Substitutions in a minibinder modelled against a dinitrogenase iron-molybdenum cofactor biosynthesis protein

The target was a dinitrogenase iron-molybdenum cofactor biosynthesis protein, or possibly one domain of it.

Target sequence: MKIAIPMDDKTMEGDVCISFGRAPYFLFYDIETKDVVFIENSAATSQGGAGIKAAQMVVDNQVDALLTPRCGENAAEVLNAANVKIYKTSSASVQDNIAAFEEGTLPLLDEIHAGFHGHGGK

Starting binder, 63 residues: SNPFAGFSPGQVREAIRILRAQIRETQRMYFEAAARGESERTVDDLFNKADRLLRLLNQAEAL

Predicted structure:
């Protein structure tokens, strides 16, 4: 199982970035092998549609889940169409959020996103 | 246009340092506000501030 996490820095001691589309990096983490890969987010420099472009990059990297504090409606549609589950991060610590995901205590973002306004991910 | 285009390399590095500190603080406030259940508007304002700072950071790092 491979997960994606938007990151402020390219280190496991770095923080989860709250802007999914504008994050400087993505962490791609394999739960089984514990492989860690950081990739620069090319969508971050887009004038518009950064969330959709970041979502496409996540889909192209064959991940099963995205861990993020927030995700816009249009980006979520891209991820859902590709069967990428979206989980809500509760803190800045990437390692704490990975641990919560592995323990099954990290909630799905869909519950909150569906009842929210469409301004996330701008 | 890039707002940092006229900066020296040293000025760009200093701008990046300042932006990263501001982003870190803004994200800390976001997670704290969300955890306290503060208003949707407060949480959204923090998100939008971090997003604007991230756009600036990305422009500075492109140089």
């Amino acid at each position: 199982m491979k997960i994606a996490i938007p990151m402020d820095d390219k280190t496991m001691e770095g923080d989860v970035c709250i802007s999914f589309g504008r994050a400087p990096y993505f962490l791609f983490y394999d739960i089984e092998t514990k492989d860690v890969v950081f990739i620069e987010n090319s969508a971050a420099t887009s004038q518009g549609g950064a969330g959709i472009k970041a979502a496409q990059m996540v889909v192209d990297n064959q991940v099963d889940a995205l861990l993020t504090p927030r995700c816009g409606e249009n980006a979520a549609e891209v991820l859902n169409a590709a069967n990428v589950k979206i989980y809500k991060t509760s803190s800045a610590s990437v390692q704490d959020n990975i641990a919560a995901f592995e323990e099954g205590t990290l909630p799905l973002l869909d519950e909150i996103h569906a009842g929210f306004h469409g301004h996330g991910g701008k | 246009s890039n707002p940092f285009a006229g900066f020296s390399p040293g000025q760009v590095r200093e701008a990046i340092r300042i932006l990263r500190a501001q982003i870190r603080e803004t994200q800390r406030m976001y997670f704290e506000a969300a955890a306290r259940g503060e208003s949707e508007r407060t949480v959204d304002d923090l998100f939008n501030k971090a997003d604007r700072l991230l756009r600036l950071l990305n422009q500075a790092e492109a140089l």

The target site consisted mostly of loops, including Asp8, Val16 to Ser19, Arg22 to Pro24, Ala44, Thr45, Pro69, Arg70 and Thr89 to Ala92, with Lys88 on a strand. The binder faced it with two helices. All structures and effects described here came from computation, and none was measured by experiment. Each mutant was made from, and compared with, the current lead, initially the starting binder.

(1) F31M replaced a phenylalanine in binder helix 1 that packed against target Ile18, Pro69 and Ser90 to Ala92. The mutant ranked worse and was dropped. It could not be placed reliably on the target, but a flexible methionine may cover this patch less well than a flat ring.

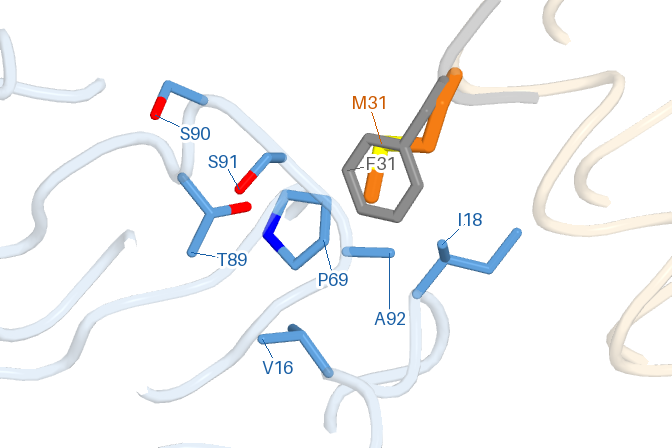
F31M beside target Ile18, Pro69 and Ser90 to Ala92, with the old side chain gray, the new one orange and target residues blue. Throughout, dashed lines are the polar contacts of just the one model drawn; the description keeps to bonds found in a majority of the models.

(2) Y30I/D51Q/R55Y altered both helices. Binder Tyr30 had rested on target Ile18 and Pro69, Asp51 had hydrogen-bonded to target Ser19, and Arg55 had lain against target Arg22 despite their like charges. By the model, this mutant was far less likely to bind. Its pose was uncertain, and the loss could not be assigned to any one substitution.

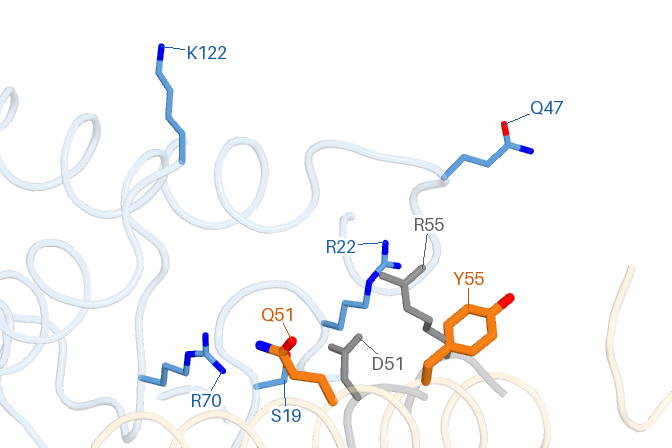
D51Q and R55Y near target Ser19 and Arg22.

(3) F31W/V43L enlarged the ring lying on target Ile18, Pro69 and Ser90 to Ala92, and replaced a helix 2 valine that only grazed target Arg70. The pair ranked far higher and became the current lead. Trp31 kept the old contacts and reached target Val16 and Thr89, while Leu43 stayed marginal. Elsewhere, binder Leu54 left target Cys17 and Pro24, and binder Asn58 gained target Thr45 but lost a hydrogen bond to the Arg22 backbone. The broader indole probably explained the gain, although it was not tested alone.

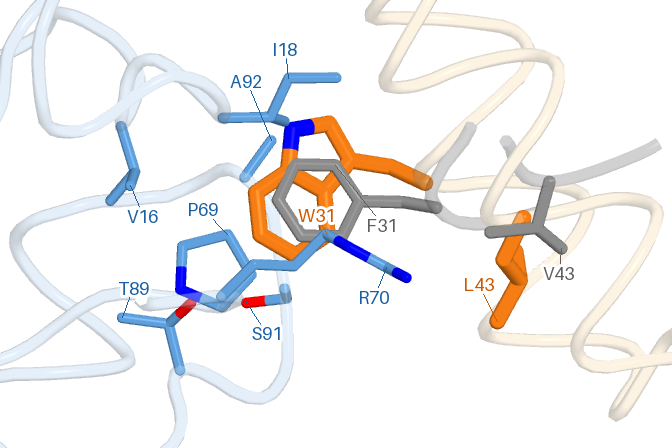
F31W and V43L with target Val16, Ile18, Pro69, Arg70 and Thr89.

(4) Y30M/W31F changed the neighboring aromatics of helix 1. Tyr30 now touched target Ile18, Pro69 and Arg70, and Trp31 spanned the patch from Val16 to Ala92. The substitutions were predicted to destabilize the complex greatly, and no dependable pose emerged. Removing one ring and shrinking the other plausibly left too little hydrophobic cover over Ile18 and Pro69.

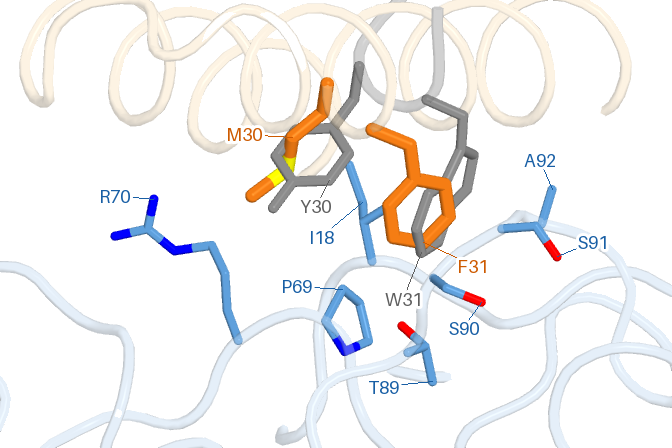
W31F and Y30M over target Ile18, Pro69 and Arg70.

(5) Q27R replaced a helix 1 glutamine that hydrogen-bonded to target Asp8 and the Ile18 backbone and packed on Cys17 and Ile18. It ranked far lower. Arg27 formed a salt bridge with Asp8 but lost the backbone bond and the Cys17 contact, and binder Asp51 lost its bond to target Ser19. New salt bridges elsewhere did not compensate, suggesting that the fit of the glutamine amide mattered more than charge pairing.

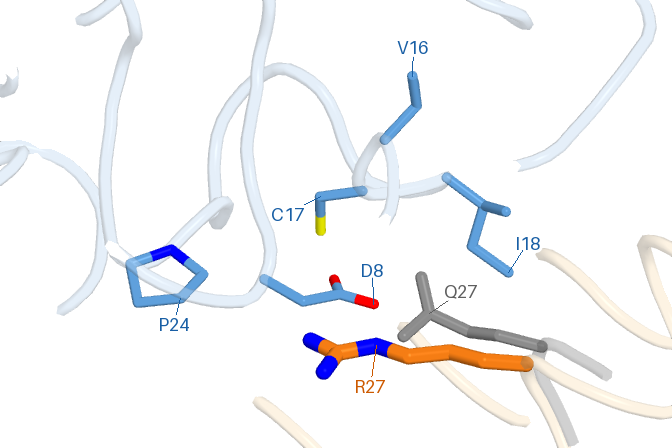
Q27R beside target Asp8, Cys17 and Ile18.

(6) Q27M/A50R/R55H changed the same glutamine, together with binder Ala50, which sat against target Ile18, and Arg55, next to target Arg22. The combination ranked much worse and had no trustworthy pose. Methionine cannot reproduce the amide's hydrogen bonds, and arginine may have crowded Ile18, but these effects were not separated.

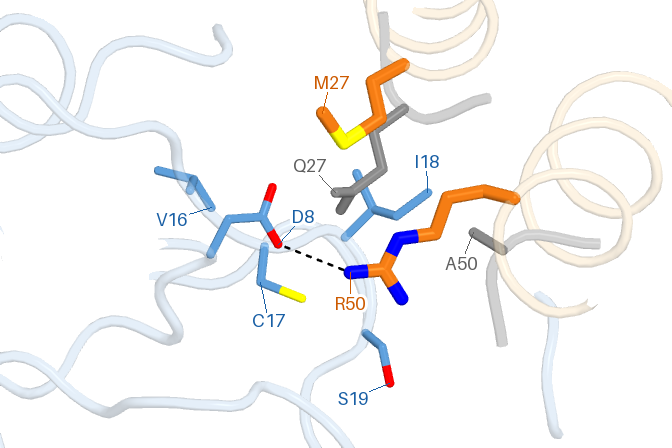
Q27M and A50R around target Asp8 and Val16 to Ser19.

(7) E40D/A50E/R55H lay entirely in helix 2. Binder Glu40 had been near the like-charged target Glu111, Ala50 on Ile18 and Arg55 on Arg22. The model judged binding far less likely and settled on no clear pose. A large, charged residue at position 50 may have been at fault again, although this mutant also shared R55H with the previous one.

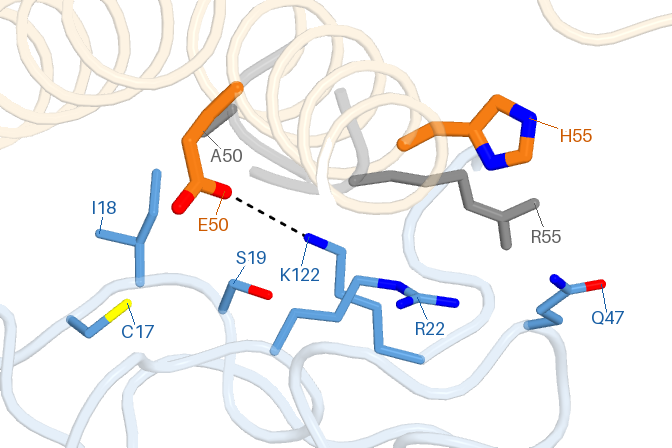
A50E and R55H near target Ile18, Ser19 and Arg22.

(8) N58Y replaced a helix 2 asparagine that touched target Ala44 and Thr45 and hydrogen-bonded to the Ala44 backbone. This substitution was predicted to stabilize the complex and was carried forward. Tyr58 kept the packing and bonded to the backbone of target Arg22 instead. Binder Asp51 gained a salt bridge with Arg22, while Trp31 slipped off target Ser90. Tyrosine probably suited the position by offering both a broad face and a hydrogen-bonding tip.

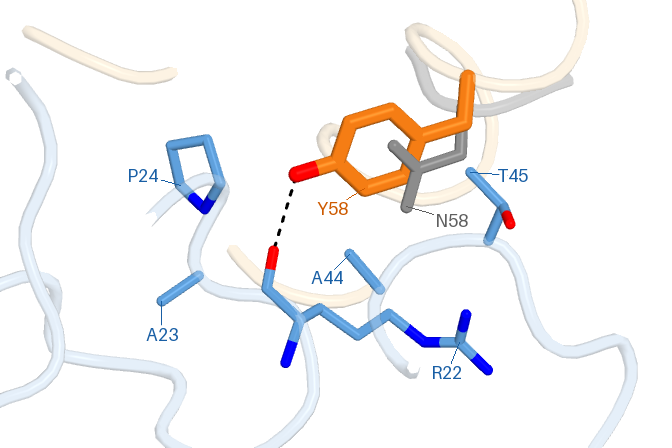
N58Y among target Arg22 to Pro24, Ala44 and Thr45.

(9) D44T removed the helix 2 carboxylate that formed a salt bridge with target Arg70. The ranking was essentially unchanged, and the current lead kept Asp44. Thr44 hydrogen-bonded to the same arginine, so a neutral polar partner appeared sufficient here.

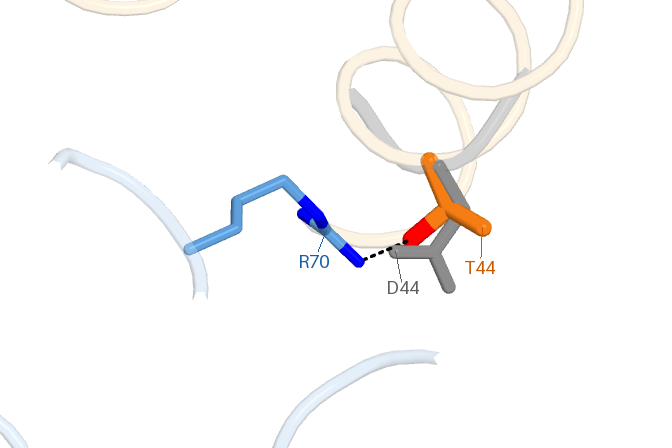
D44T next to target Arg70.

(10) F47V/L54N/Y58S trimmed helix 2. Binder Phe47 had packed on target Ile18, Ser19 and Arg70, Leu54 on Arg22, and Tyr58 on Ala44 and Thr45, with its bond to the Arg22 backbone. The mutant ranked far lower. Val47 no longer reached Ser19, Asn54 still touched Arg22, and Ser58 bonded to the Ala44 backbone without the former packing. The salt bridge from binder Asp51 to Arg22 also disappeared. Reduced packing along the helix was a likely cause.

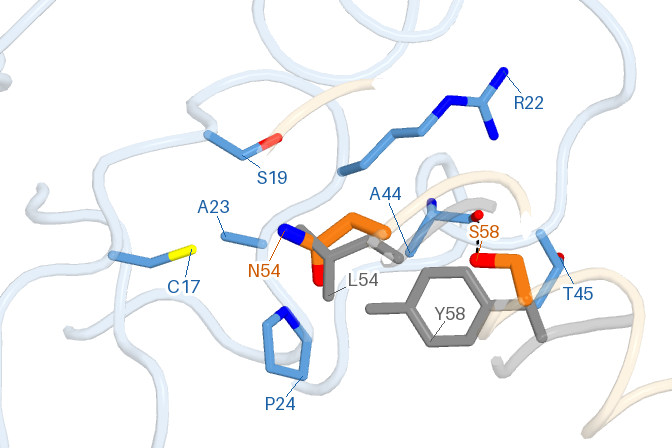
Y58S and L54N near target Arg22, Ala44 and Thr45.

(11) Q27Y/L46F/Y58Q exchanged the glutamine bonded to target Asp8 and Ile18, a leucine at the fringe of Ile18, and the tyrosine contacting Arg22, Ala44 and Thr45. A large destabilization was predicted. Tyr27 packed on Asp8, Cys17 and Ile18 without hydrogen bonds, Phe46 made no lasting contact, and Gln58 touched only Thr45. Binder Asp51 also lost target Ser19 and Arg22. The loss of polar anchors on both helices probably contributed.

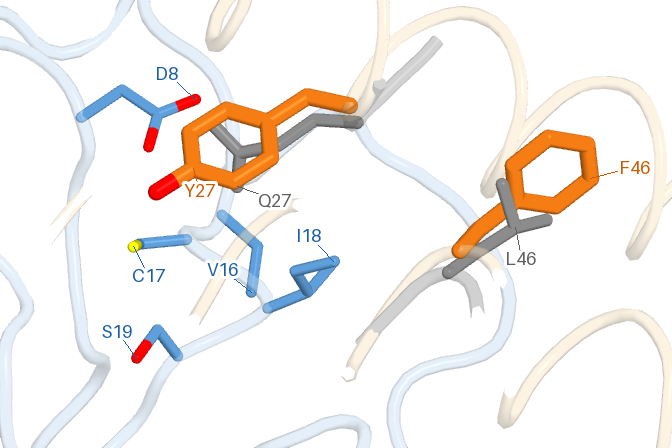
Q27Y and L46F beside target Asp8 and Val16 to Ser19.

(12) L54V shortened the binder side chain that lay on target Arg22. Despite the small change, the mutant ranked far worse. Val54 still touched Arg22, but binder Gln27, Ala50 and Asp51 lost contacts with target Cys17, Ile18 and Ser19, respectively. Leucine's shape may therefore have helped seat the binder against this loop.

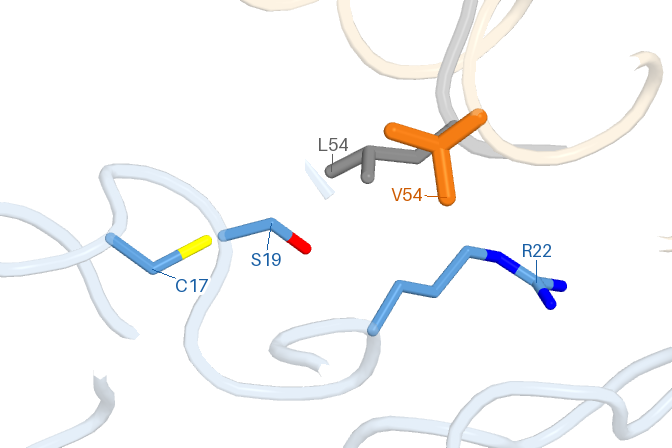
L54V with target Cys17, Ser19 and Arg22.

(13) L54E put a carboxylate in place of the same leucine, next to target Arg22. Binding became much less likely, by the model. Glu54 packed on Arg22 without a salt bridge and hydrogen-bonded to Ser19, while binder Asp51 lost both of those partners and Ala50 left target Ile18. A new bond from binder Trp31 to the target Val16 backbone did not offset this. As with valine, the seating of helix 2 seemed disturbed.

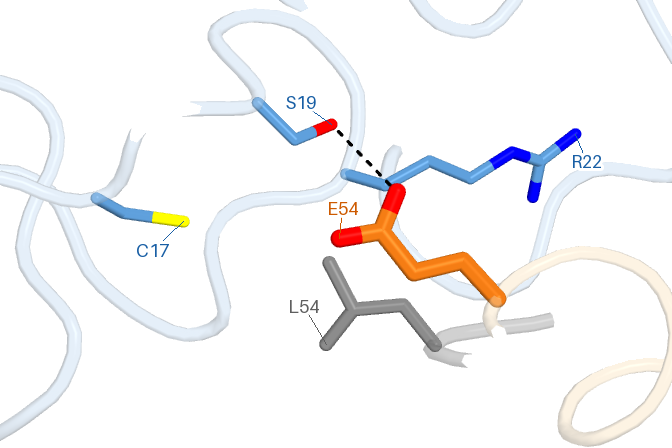
L54E with target Cys17, Ser19 and Arg22.

(14) A34D/F47H/D51E changed a helix 1 alanine with no persistent target contact, the phenylalanine on target Ile18, Ser19 and Arg70, and the aspartate paired with Ser19 and Arg22. The mutant ranked higher and became the current lead. Asp34 formed a salt bridge with target Lys88, and His47 packed only on Arg70. Glu51 hydrogen-bonded to Ser19 and packed against it, without the Arg22 bridge. The Lys88 pairing may have outweighed the lost contacts, but no substitution was isolated.

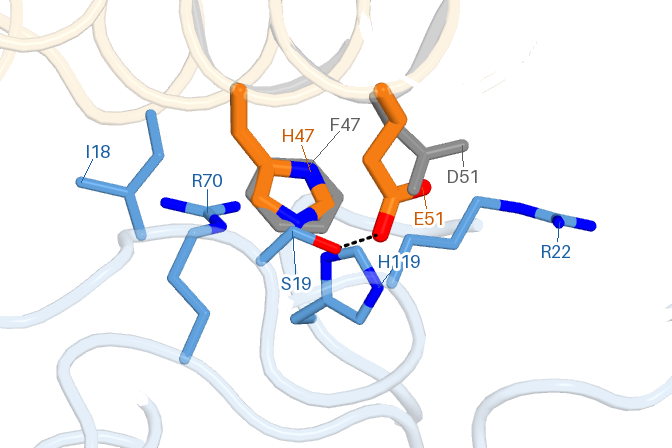
F47H and D51E near target Ile18, Ser19, Arg22 and Arg70.

(15) Y30L/E40R/L46F replaced the tyrosine on target Ile18, Pro69 and Arg70, a glutamate now salt-bridged to Arg70, and the leucine bordering Ile18. It ranked far lower, and its placement was uncertain. Both the missing ring and a positive charge facing Arg70 were plausible causes.

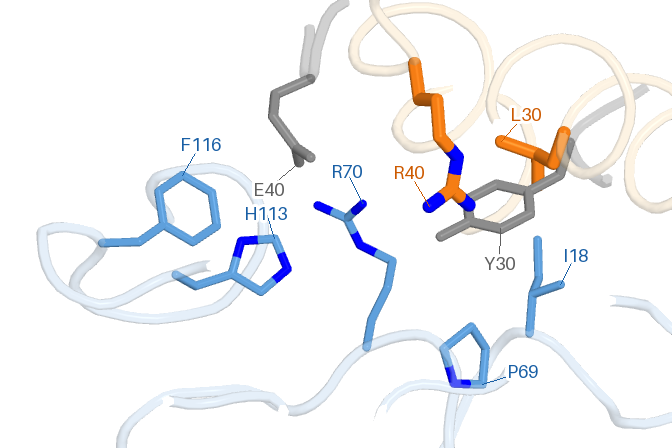
Y30L and E40R, overlaid on the pose of the current lead, near target Ile18, Pro69 and Arg70.

(16) Y30W/L46D/L54W changed the same tyrosine and peripheral leucine, plus the leucine on target Arg22. These substitutions were predicted to destabilize the complex strongly. Trp30 kept Ile18 and Pro69 but lost Arg70, Asp46 made no stable contact, and binder Gln27 left target Cys17. Trp54 extended its packing to Cys17 and Pro24, so the contacts did not clearly explain a loss this large.

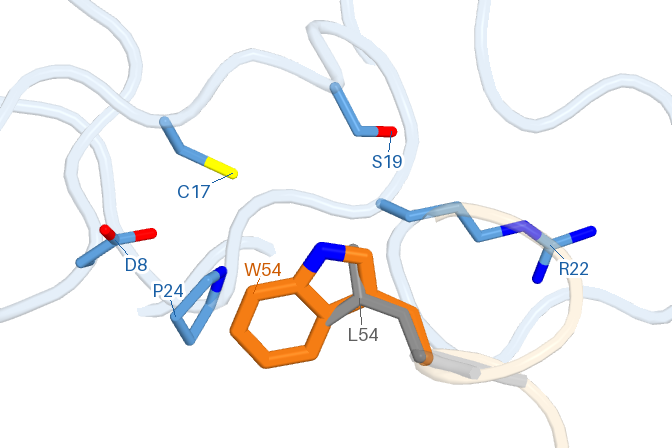
L54W beside target Cys17, Arg22 and Pro24.

The best design was mutant 14, which carried F31W/A34D/V43L/F47H/D51E/N58Y. It ranked far better than the starting binder, and its interface was predicted with confidence.

Final sequence: SNPFAGFSPGQVREAIRILRAQIRETQRMYWEADARGESERTLDDLHNKAERLLRLLYQAEAL

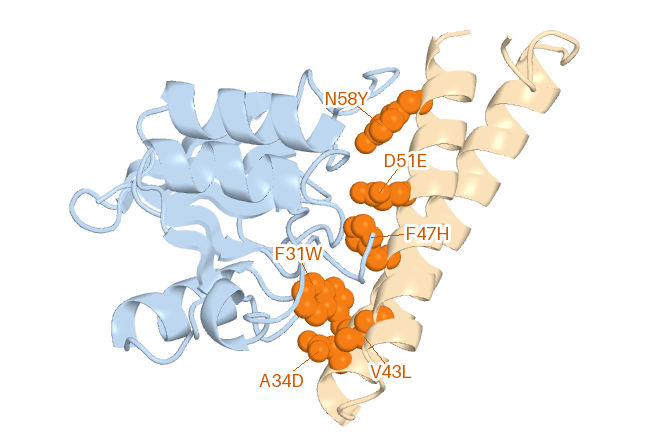
The final complex, with the target pale blue, the binder pale orange and side chains that differ from the start as orange spheres.

Overall, the predictions favored a binder that surrounded target Ile18 and Pro69 with Tyr30, Trp31 and a small Ala50, while Gln27 hydrogen-bonded to target Asp8 and the Ile18 backbone. Along helix 2, they favored leucine at 54 against target Arg22, tyrosine at 58 over Ala44 and Thr45, and an acid at 51 bonded to Ser19. Binder Asp34, Glu40 and Asp44 complemented target Lys88 and Arg70, although threonine served about as well at 44, and histidine was accommodated at 47.

The predictions argued against methionine at 31, arginine at 27, and valine or glutamate at 54, each tested alone. Replacing Tyr30 or Arg55, or putting a large charged residue at 50, was also disfavored, but only in combination with other substitutions. A new salt bridge or hydrogen bond was not enough when it came at the expense of contacts with the target loop from Cys17 to Ser19 by Gln27 or Ala50.